Biochemist: A tyrosine sits in a target loop, close to two leucines. What are we looking at?

The target, a DHH family phosphoesterase from Mycoplasmopsis cynos: MGIFRIRVISSKELVDQYLDEEIDKLLIEVEKLILRNQKINPEYNFEYLLQEDKEMSIEILKSSLELIRKDFIKFTKEKESSFEFNYQNIEFLDIKDQKVYYKNDLPKENIKTIASTLREKYPNVIIILTSTNPNPMLVVASKNLNSNLIAQQIYHKFNGKGGGNAILSMGKIEQNNIFDFIINELKWEN

The starting 90-residue minibinder: MKKVEVEYGGKLKKELEIDLPDDASDQESKRKIKEVIKPVAEEIFSEYPGKLNLNAIRPLKKDEDGNKVFKTRVFNEQISDDLYARLLKN

Folding the sequences together gives this model.
């Protein structure tokens, strides 16, 4: 420690500094949550006005965070209800006498439901779905083959982690386009 | 008409005039300053794609010349930074 300097700070100044720091932290949090909502709804905006009373401004910011979080839940539910996957006219890959359905860039909130629905509709097909970036998810579903064993090959190749059972495996992978691996390297272990 | 100086990185970036009555409330003053700062922020950060957002305008202590000073954050997915506005005395 080089040069050391001590300042005498009153208890009022310490409280005032604490309140300013709290306001700054809450403003950063508001920023993050607004950006999160804008990923779903690009026109999203949230208006609030701070007051000179710092404790009142903290209460305004805390209330604003609650409202912005409720908006996120609302938009997520609306996006899920408005997304429609077309279960008709499905084109399958034919790989070593096994039918495979692969689709990337699906919404994370829908991917498990889509996979489960396709598995029930097409019991002889391996269903392999990936979600949108960032942080894509993988879902593998199959009625007749071990879904988790198939998925583990994909996790290993794409530095992912996940788990499941014979009919469904879910996890994270580094990239959402794995088509070349599916057609060239993926193997069926039954 | 009152003058507003917008600063970024400790440097004057823009001088503007706003239609702000002498008897305007603090809330009205903050709203008008925010309206004027937003296009300046869009100009300063024009190289970054995406919509720019501003947090609420926050008053700070007056400067050495007695001008009111306001702070806001300007942000999107690529930037997150502070802008300052000085409301100059007549």
């Amino acid at each position: 420690m080089g040069i050391f300097r001590i300042r005498v700070i009153s208890s009022k100044e310490l409280v005032d500094q604490y309140l300013d720091e709290e306001i700054d932290k809450l403003l950063i949090e508001v920023e993050k949550l607004i950006l999160r909502n804008q990923k779903i709804n690009p026109e999203y905006n949230f208006e609030y006005l701070l007051q000179e009373d710092k404790e009142m401004s903290i209460e305004i910011l805390k209330s604003s965070l609650e409202l912005i979080r409720k908006d996120f839940i609302k938009f997520t539910k609306e996006k899920e209800s408005s997304f429609e996957f077309n279960y008709q006219n499905i084109e399958f890959l034919d790989i070593k006498d096994q039918k495979v359905y692969y689709k990337n860039d699906l919404p994370k909130e829908n991917i498990k439901t889509i996979a489960s629905t396709l598995r029930e509709k097409y019991p002889n097909v391996i269903i392999i779905l990936t979600s949108t970036n960032p942080n894509p998810m993988l879902v593998v579903a199959s009625k007749n083959l071990n879904s988790n064993l198939i998925a583990q090959q994909i996790y290993h190749k794409f530095n992912g982690k996940g788990g499941g059972n014979a009919i469904l495996s879910m996890g994270k992978i580094e990239q959402n386009n794995i088509f070349d691996f599916i057609i060239n390297e993926l193997k069926w272990e039954n | 008409m009152k003058k507003v100086e917008v600063e970024y990185g400790g440097k004057l970036k823009k001088e503007l005039e706003i239609d702000l009555p002498d008897d305007a409330s603090d809330q009205e003053s903050k709203r008008k300053i925010k309206e004027v700062i937003k296009p300046v922020a869009e100009e300063i950060f024009s190289e970054y794609p995406g919509k720019l957002n501003l947090n609420a305008i926050r008053p700070l202590k007056k400067d050495e010349d007695g001008n009111k000073v306001f702070k806001t954050r300007v942000f999107n997915e690529q930037i997150s930074d502070d802008l300052y506005a000085r409301l100059l005395k007549n």

Structural biologist: That is the target's Tyr48, followed by Leu49 and Leu50. The binder meets this loop and a helix carrying Glu31, Ile34 and Leu35. All structures and outcomes here are computed predictions, and real binding may differ.

Biochemist: Where does tryptophan in place of the binder's Ala56 stand against the starting design?

Structural biologist: Far behind in predicted binding. Ala56, in a loop, nestles against the target's Tyr48 and Leu50. The mutant cannot be placed confidently, probably because the indole is too big.

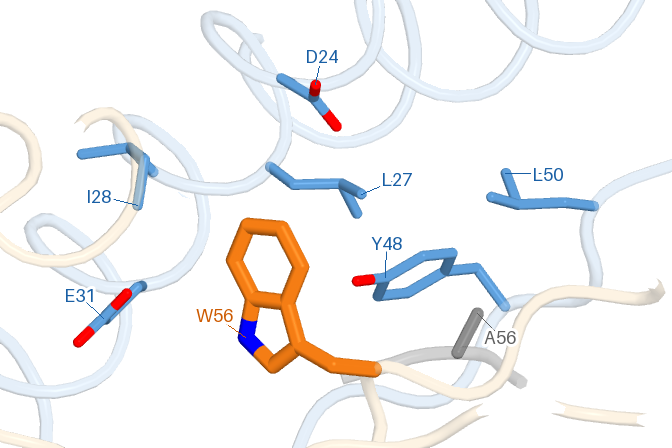
Tryptophan in place of Ala56, overlaid on the earlier pose near the target's Tyr48 and Leu50, with the old side chain gray, the new orange and target residues blue. Here and below, any dashes link polar atoms that lie close in one sampled model; some don't hold up in repeat predictions, and the text doesn't count them.

Biochemist: Is glutamine in place of Lys30 worse?

Structural biologist: No, it is predicted to bind better and becomes the current lead. Lys30, in the first helix, hydrogen-bonds to the target's Leu50 backbone, whereas glutamine only grazes Leu49 and Leu50. The contacts don't explain the gain.

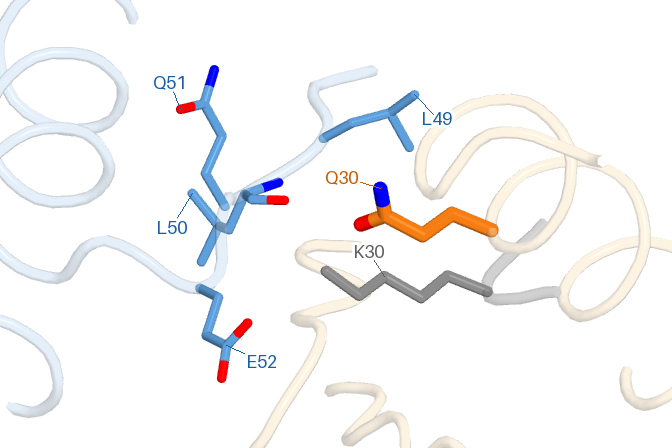
Glutamine in place of Lys30, with the target's Leu49 and Leu50.

Biochemist: What does glutamine in place of Glu77, with arginine in place of Ser80, do to affinity?

Structural biologist: It lowers predicted affinity sharply. Loop residue 77 moves from the target's Leu35 to Ile28, and strand residue 80 trades a hydrogen bond to Glu31 for packing on Asp24. The binder shifts, pulling Ala56 off Tyr48 and Leu50. Either substitution could be responsible.

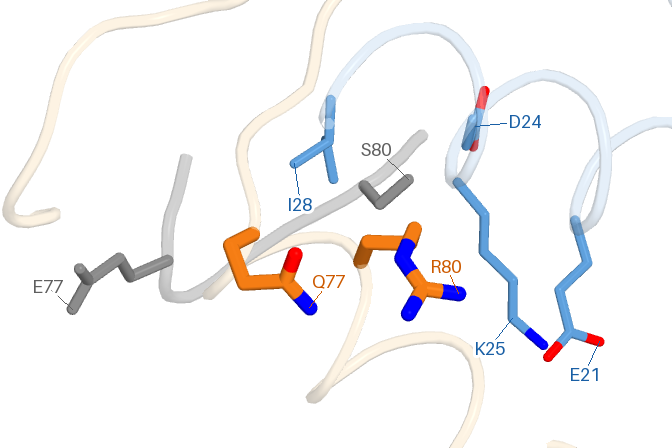
Glutamine in place of Glu77 and arginine in place of Ser80, with the old binder overlaid on the new pose near the target's Asp24 and Ile28.

Biochemist: Would lysine in place of Glu77 improve on the current lead?

Structural biologist: No, it is a large predicted setback. Glu77 rests on the target's Leu35, and the mutant has no reliable pose. The target's nearby Lys39 may repel a positive charge.

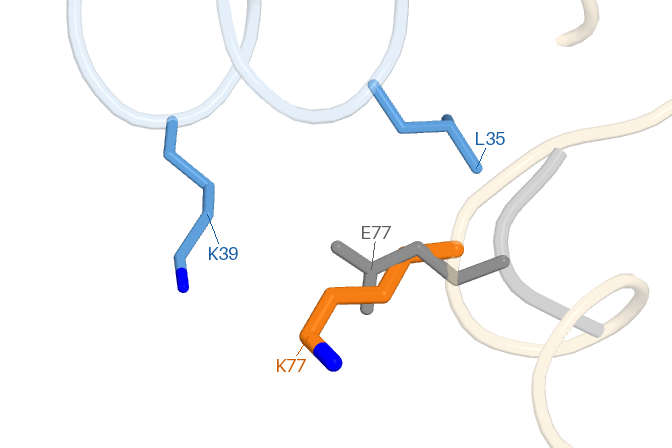
Lysine in place of Glu77, with the target's Leu35 and Lys39.

Biochemist: Is phenylalanine in place of Leu60 likely to harm binding?

Structural biologist: Yes, severely, in the prediction. This loop leucine only brushes the target's Glu52, yet the mutant's placement is uncertain. So light a contact hardly accounts for that.

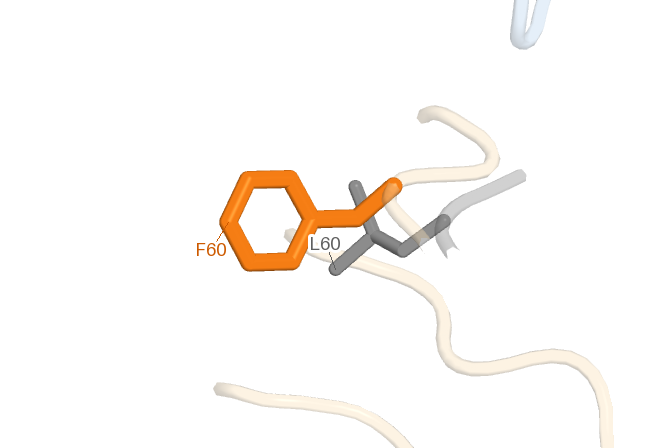
Phenylalanine in place of Leu60, with no target residue close enough to draw.

Biochemist: What follows from lysine in place of Arg73?

Structural biologist: Predicted binding weakens. From the fourth strand, arginine lies against the target's Leu27 and forms a salt bridge with Glu31. Lysine holds no lasting contact, and Ala56 loses Leu50. Charge alone seems insufficient without arginine's reach and broad guanidinium group.

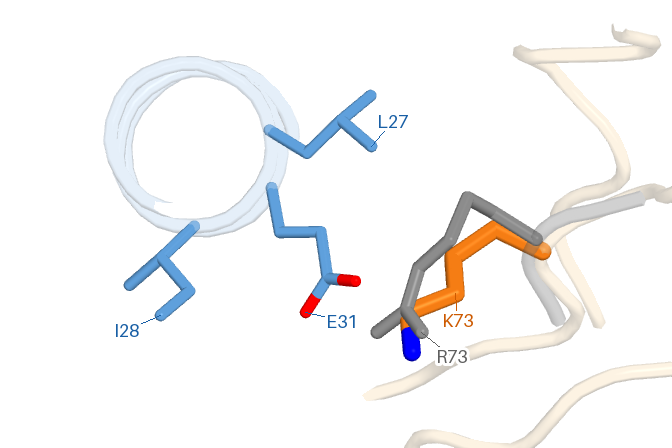
Lysine in place of Arg73, with the target's Leu27 and Glu31.

Biochemist: Where does isoleucine in place of Ala56, with leucine in place of Lys71, stand?

Structural biologist: Far behind the current lead, as modelled, with no dependable pose. Lys71, on the fourth strand, scarcely reaches the target's Asp24. Crowding against Tyr48 and Leu50 would fit the tryptophan result, but the substitutions aren't separated.

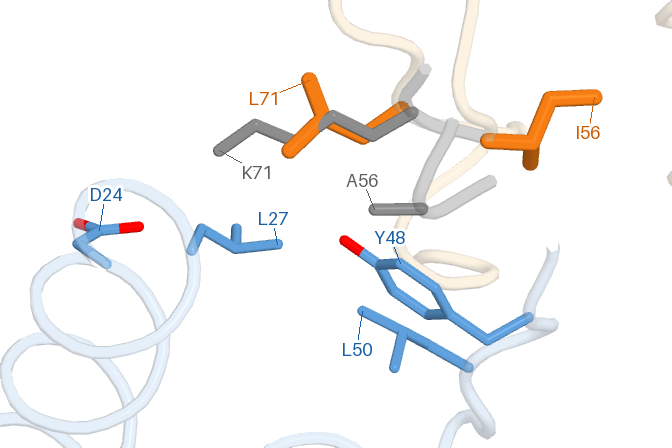
Isoleucine in place of Ala56 and leucine in place of Lys71, overlaid on the earlier pose near the target's Asp24, Tyr48 and Leu50.

Biochemist: Is arginine in place of Phe75 worse?

Structural biologist: Yes, predicted binding is much worse. This fourth-strand ring lies across the target's Glu31, Ile34 and Leu35, while the mutant finds no convincing position. A flexible, charged side chain probably covers that largely greasy patch poorly.

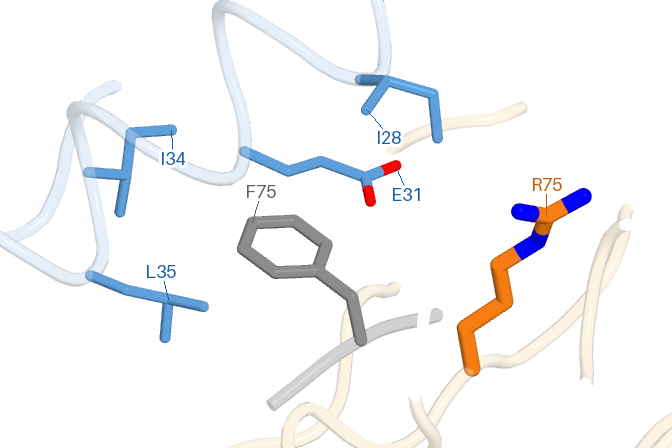
Arginine in place of Phe75, overlaid on the earlier pose near the target's Glu31, Ile34 and Leu35.

Biochemist: What does isoleucine in place of Ala56, with histidine in place of Phe75, do to affinity?

Structural biologist: Predicted affinity falls steeply, and the pose is unresolved. Isoleucine adds bulk at the target's loop, while histidine offers its helix a smaller, more polar ring. Either or both could matter.

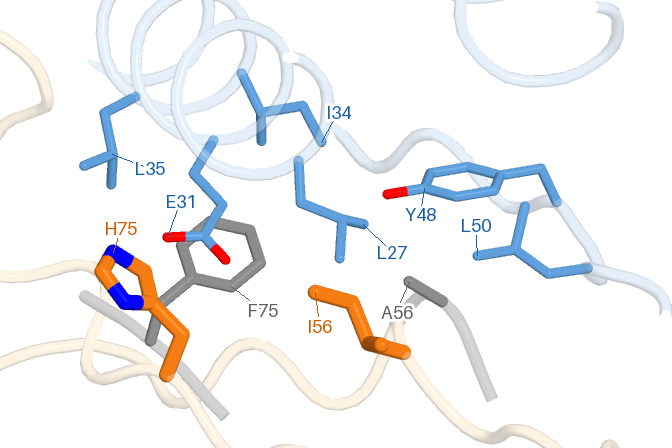
Isoleucine in place of Ala56 and histidine in place of Phe75, overlaid on the earlier pose near the target's Ile34, Leu35, Tyr48 and Leu50.

Biochemist: Would isoleucine in place of Phe75 be an improvement?

Structural biologist: No, a major predicted setback, without a trustworthy pose. Isoleucine is hydrophobic too, so the target's patch at Ile34 and Leu35 seems to need phenylalanine's broad, flat shape as well.

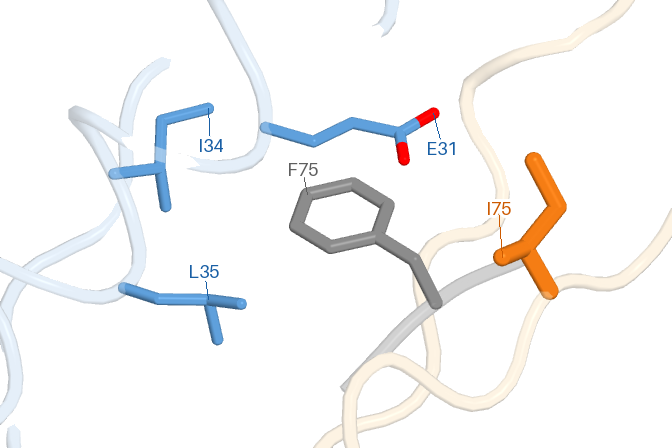
Isoleucine in place of Phe75, overlaid on the earlier pose near the target's Glu31, Ile34 and Leu35.

Biochemist: Is aspartate in place of Asn76 likely to be harmful?

Structural biologist: Yes, it is expected to weaken binding. Both residues just skim the target's Leu35 from the fourth strand, but the mutant's Ala56 loses Leu50. The link to that distant loss is unclear.

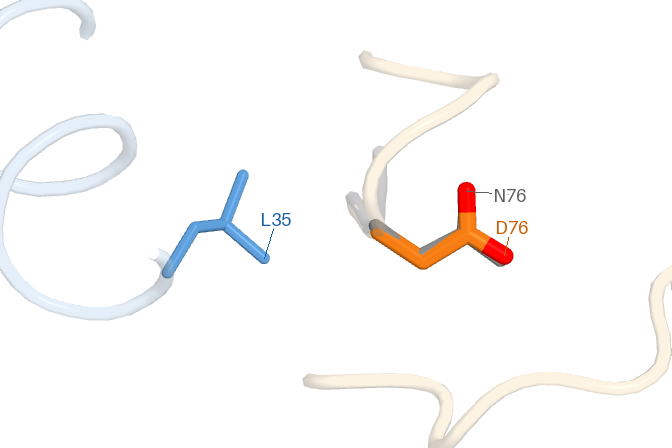
Aspartate in place of Asn76, with the target's Leu35.

Biochemist: What follows from phenylalanine in place of Lys34, with leucine in place of Ile37?

Structural biologist: Predicted binding strengthens, making this the current lead, with Gln30 retained. In the first helix, Lys34's salt bridge to the target's Glu47 gives way to ring packing on that residue. The binder's Lys38 takes over the bridge and its Asn55 gains a hydrogen bond to the Tyr48 backbone, though its Glu35 comes near the like-charged Glu47. Position 37 has no stable target contact before or after. Packing alongside charge pairing may help, but neither substitution can be credited alone.

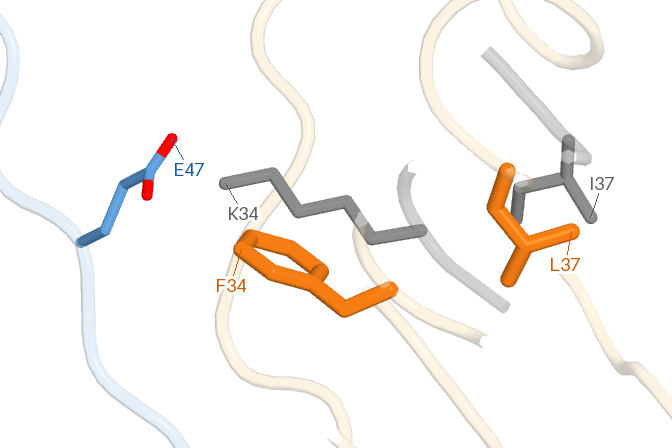
Phenylalanine in place of Lys34 and leucine in place of Ile37, with the target's Glu47.

Biochemist: Where does tryptophan in place of Asn55, with alanine in place of Ser80, stand?

Structural biologist: Far behind in predicted binding, with no credible pose. Asn55, on the third strand, hydrogen-bonds to the target's backbone at Phe46 and Tyr48, and Ser80 to its Glu31. Tryptophan probably cannot mimic the small amide, and alanine lacks the hydroxyl, so both are suspects.

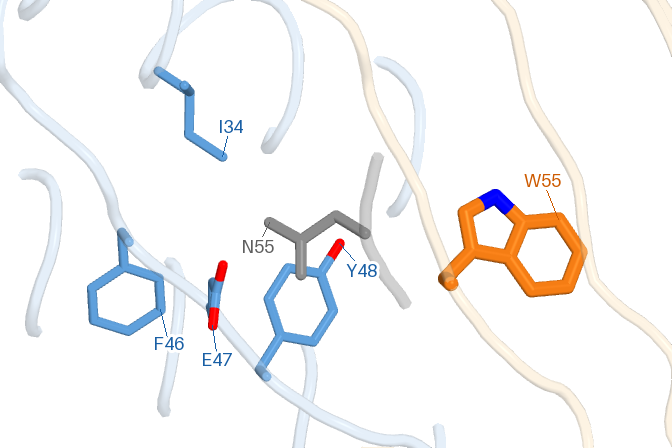
Tryptophan in place of Asn55, overlaid on the earlier pose near the target's Phe46 and Tyr48.

Biochemist: Is arginine in place of Lys38, with leucine in place of Ser80, worse?

Structural biologist: Yes, far worse in the prediction. Arginine drops the salt bridge to the target's Glu47, and leucine swaps the Glu31 hydrogen bond for packing on Glu31, Lys32 and Leu35. The binder shifts, and its Phe34 leaves Glu47. Every mutant lacking Ser80 fares badly, but each carries another substitution.

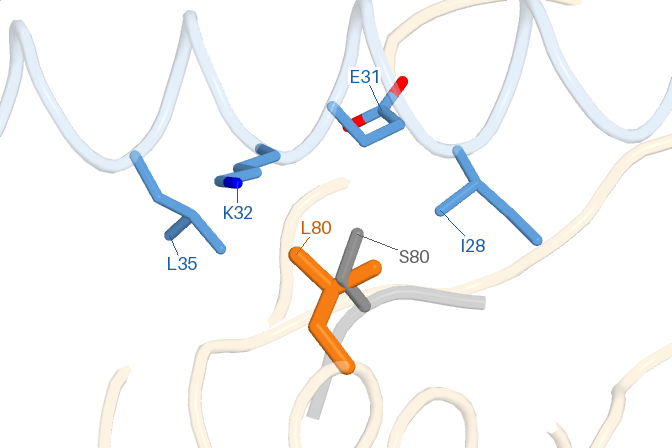
Leucine in place of Ser80, with the old binder overlaid on the new pose near the target's Glu31, Lys32 and Leu35.

Biochemist: What does histidine in place of Pro59, with valine in place of Glu77, do to affinity?

Structural biologist: It greatly lowers predicted affinity and leaves the pose in doubt. In the current lead, loop residue Pro59 sits against the target's Gln51 and Glu52, and Glu77 forms a salt bridge with its Lys39. Losing proline's rigidity, the negative charge or both could explain it.

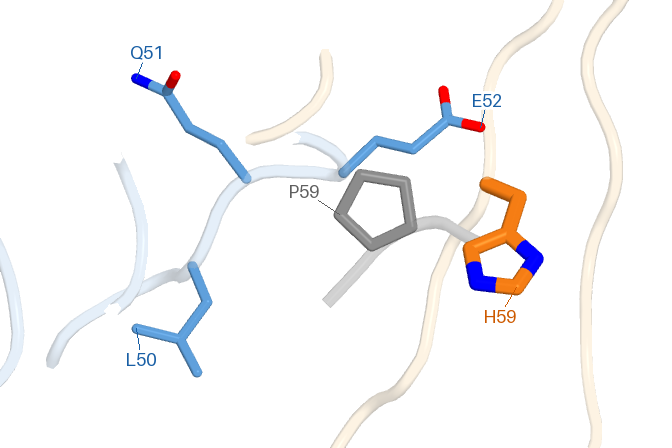
Histidine in place of Pro59, overlaid on the earlier pose near the target's Gln51 and Glu52.

Biochemist: Which design is best overall?

Structural biologist: The one carrying Gln30, Phe34 and Leu37. It has a confidently modelled interface and is predicted to bind far better than the start.

Its sequence: MKKVEVEYGGKLKKELEIDLPDDASDQESQRKIFEVLKPVAEEIFSEYPGKLNLNAIRPLKKDEDGNKVFKTRVFNEQISDDLYARLLKN

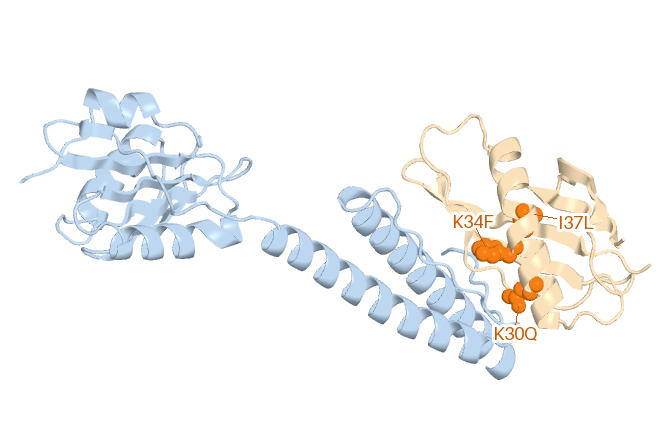
The final complex, with the target pale blue, the binder pale orange and side chains that differ from the start as orange spheres.

Biochemist: What does this target want from a binder?

Structural biologist: Along the target's loop, the predictions favor a small Ala56 against Tyr48 and Leu50, with the backbones of binder residues 56 and 57 hydrogen-bonding to those residues. Asn55 and Gln30 offer neutral amides to the loop's backbone. Phe34, accompanied by Leu37, packs on the target's Glu47, while Lys38 pairs with its charge.

On the target's helix, they favor Phe75's flat ring over Ile34, Arg73 and probably Ser80 at Glu31, and an acidic residue 77 facing Lys39. They disfavor bulk at binder position 56, phenylalanine at 60, lysine at 73 or 77, aspartate at 76, and giving up the phenyl ring at 75.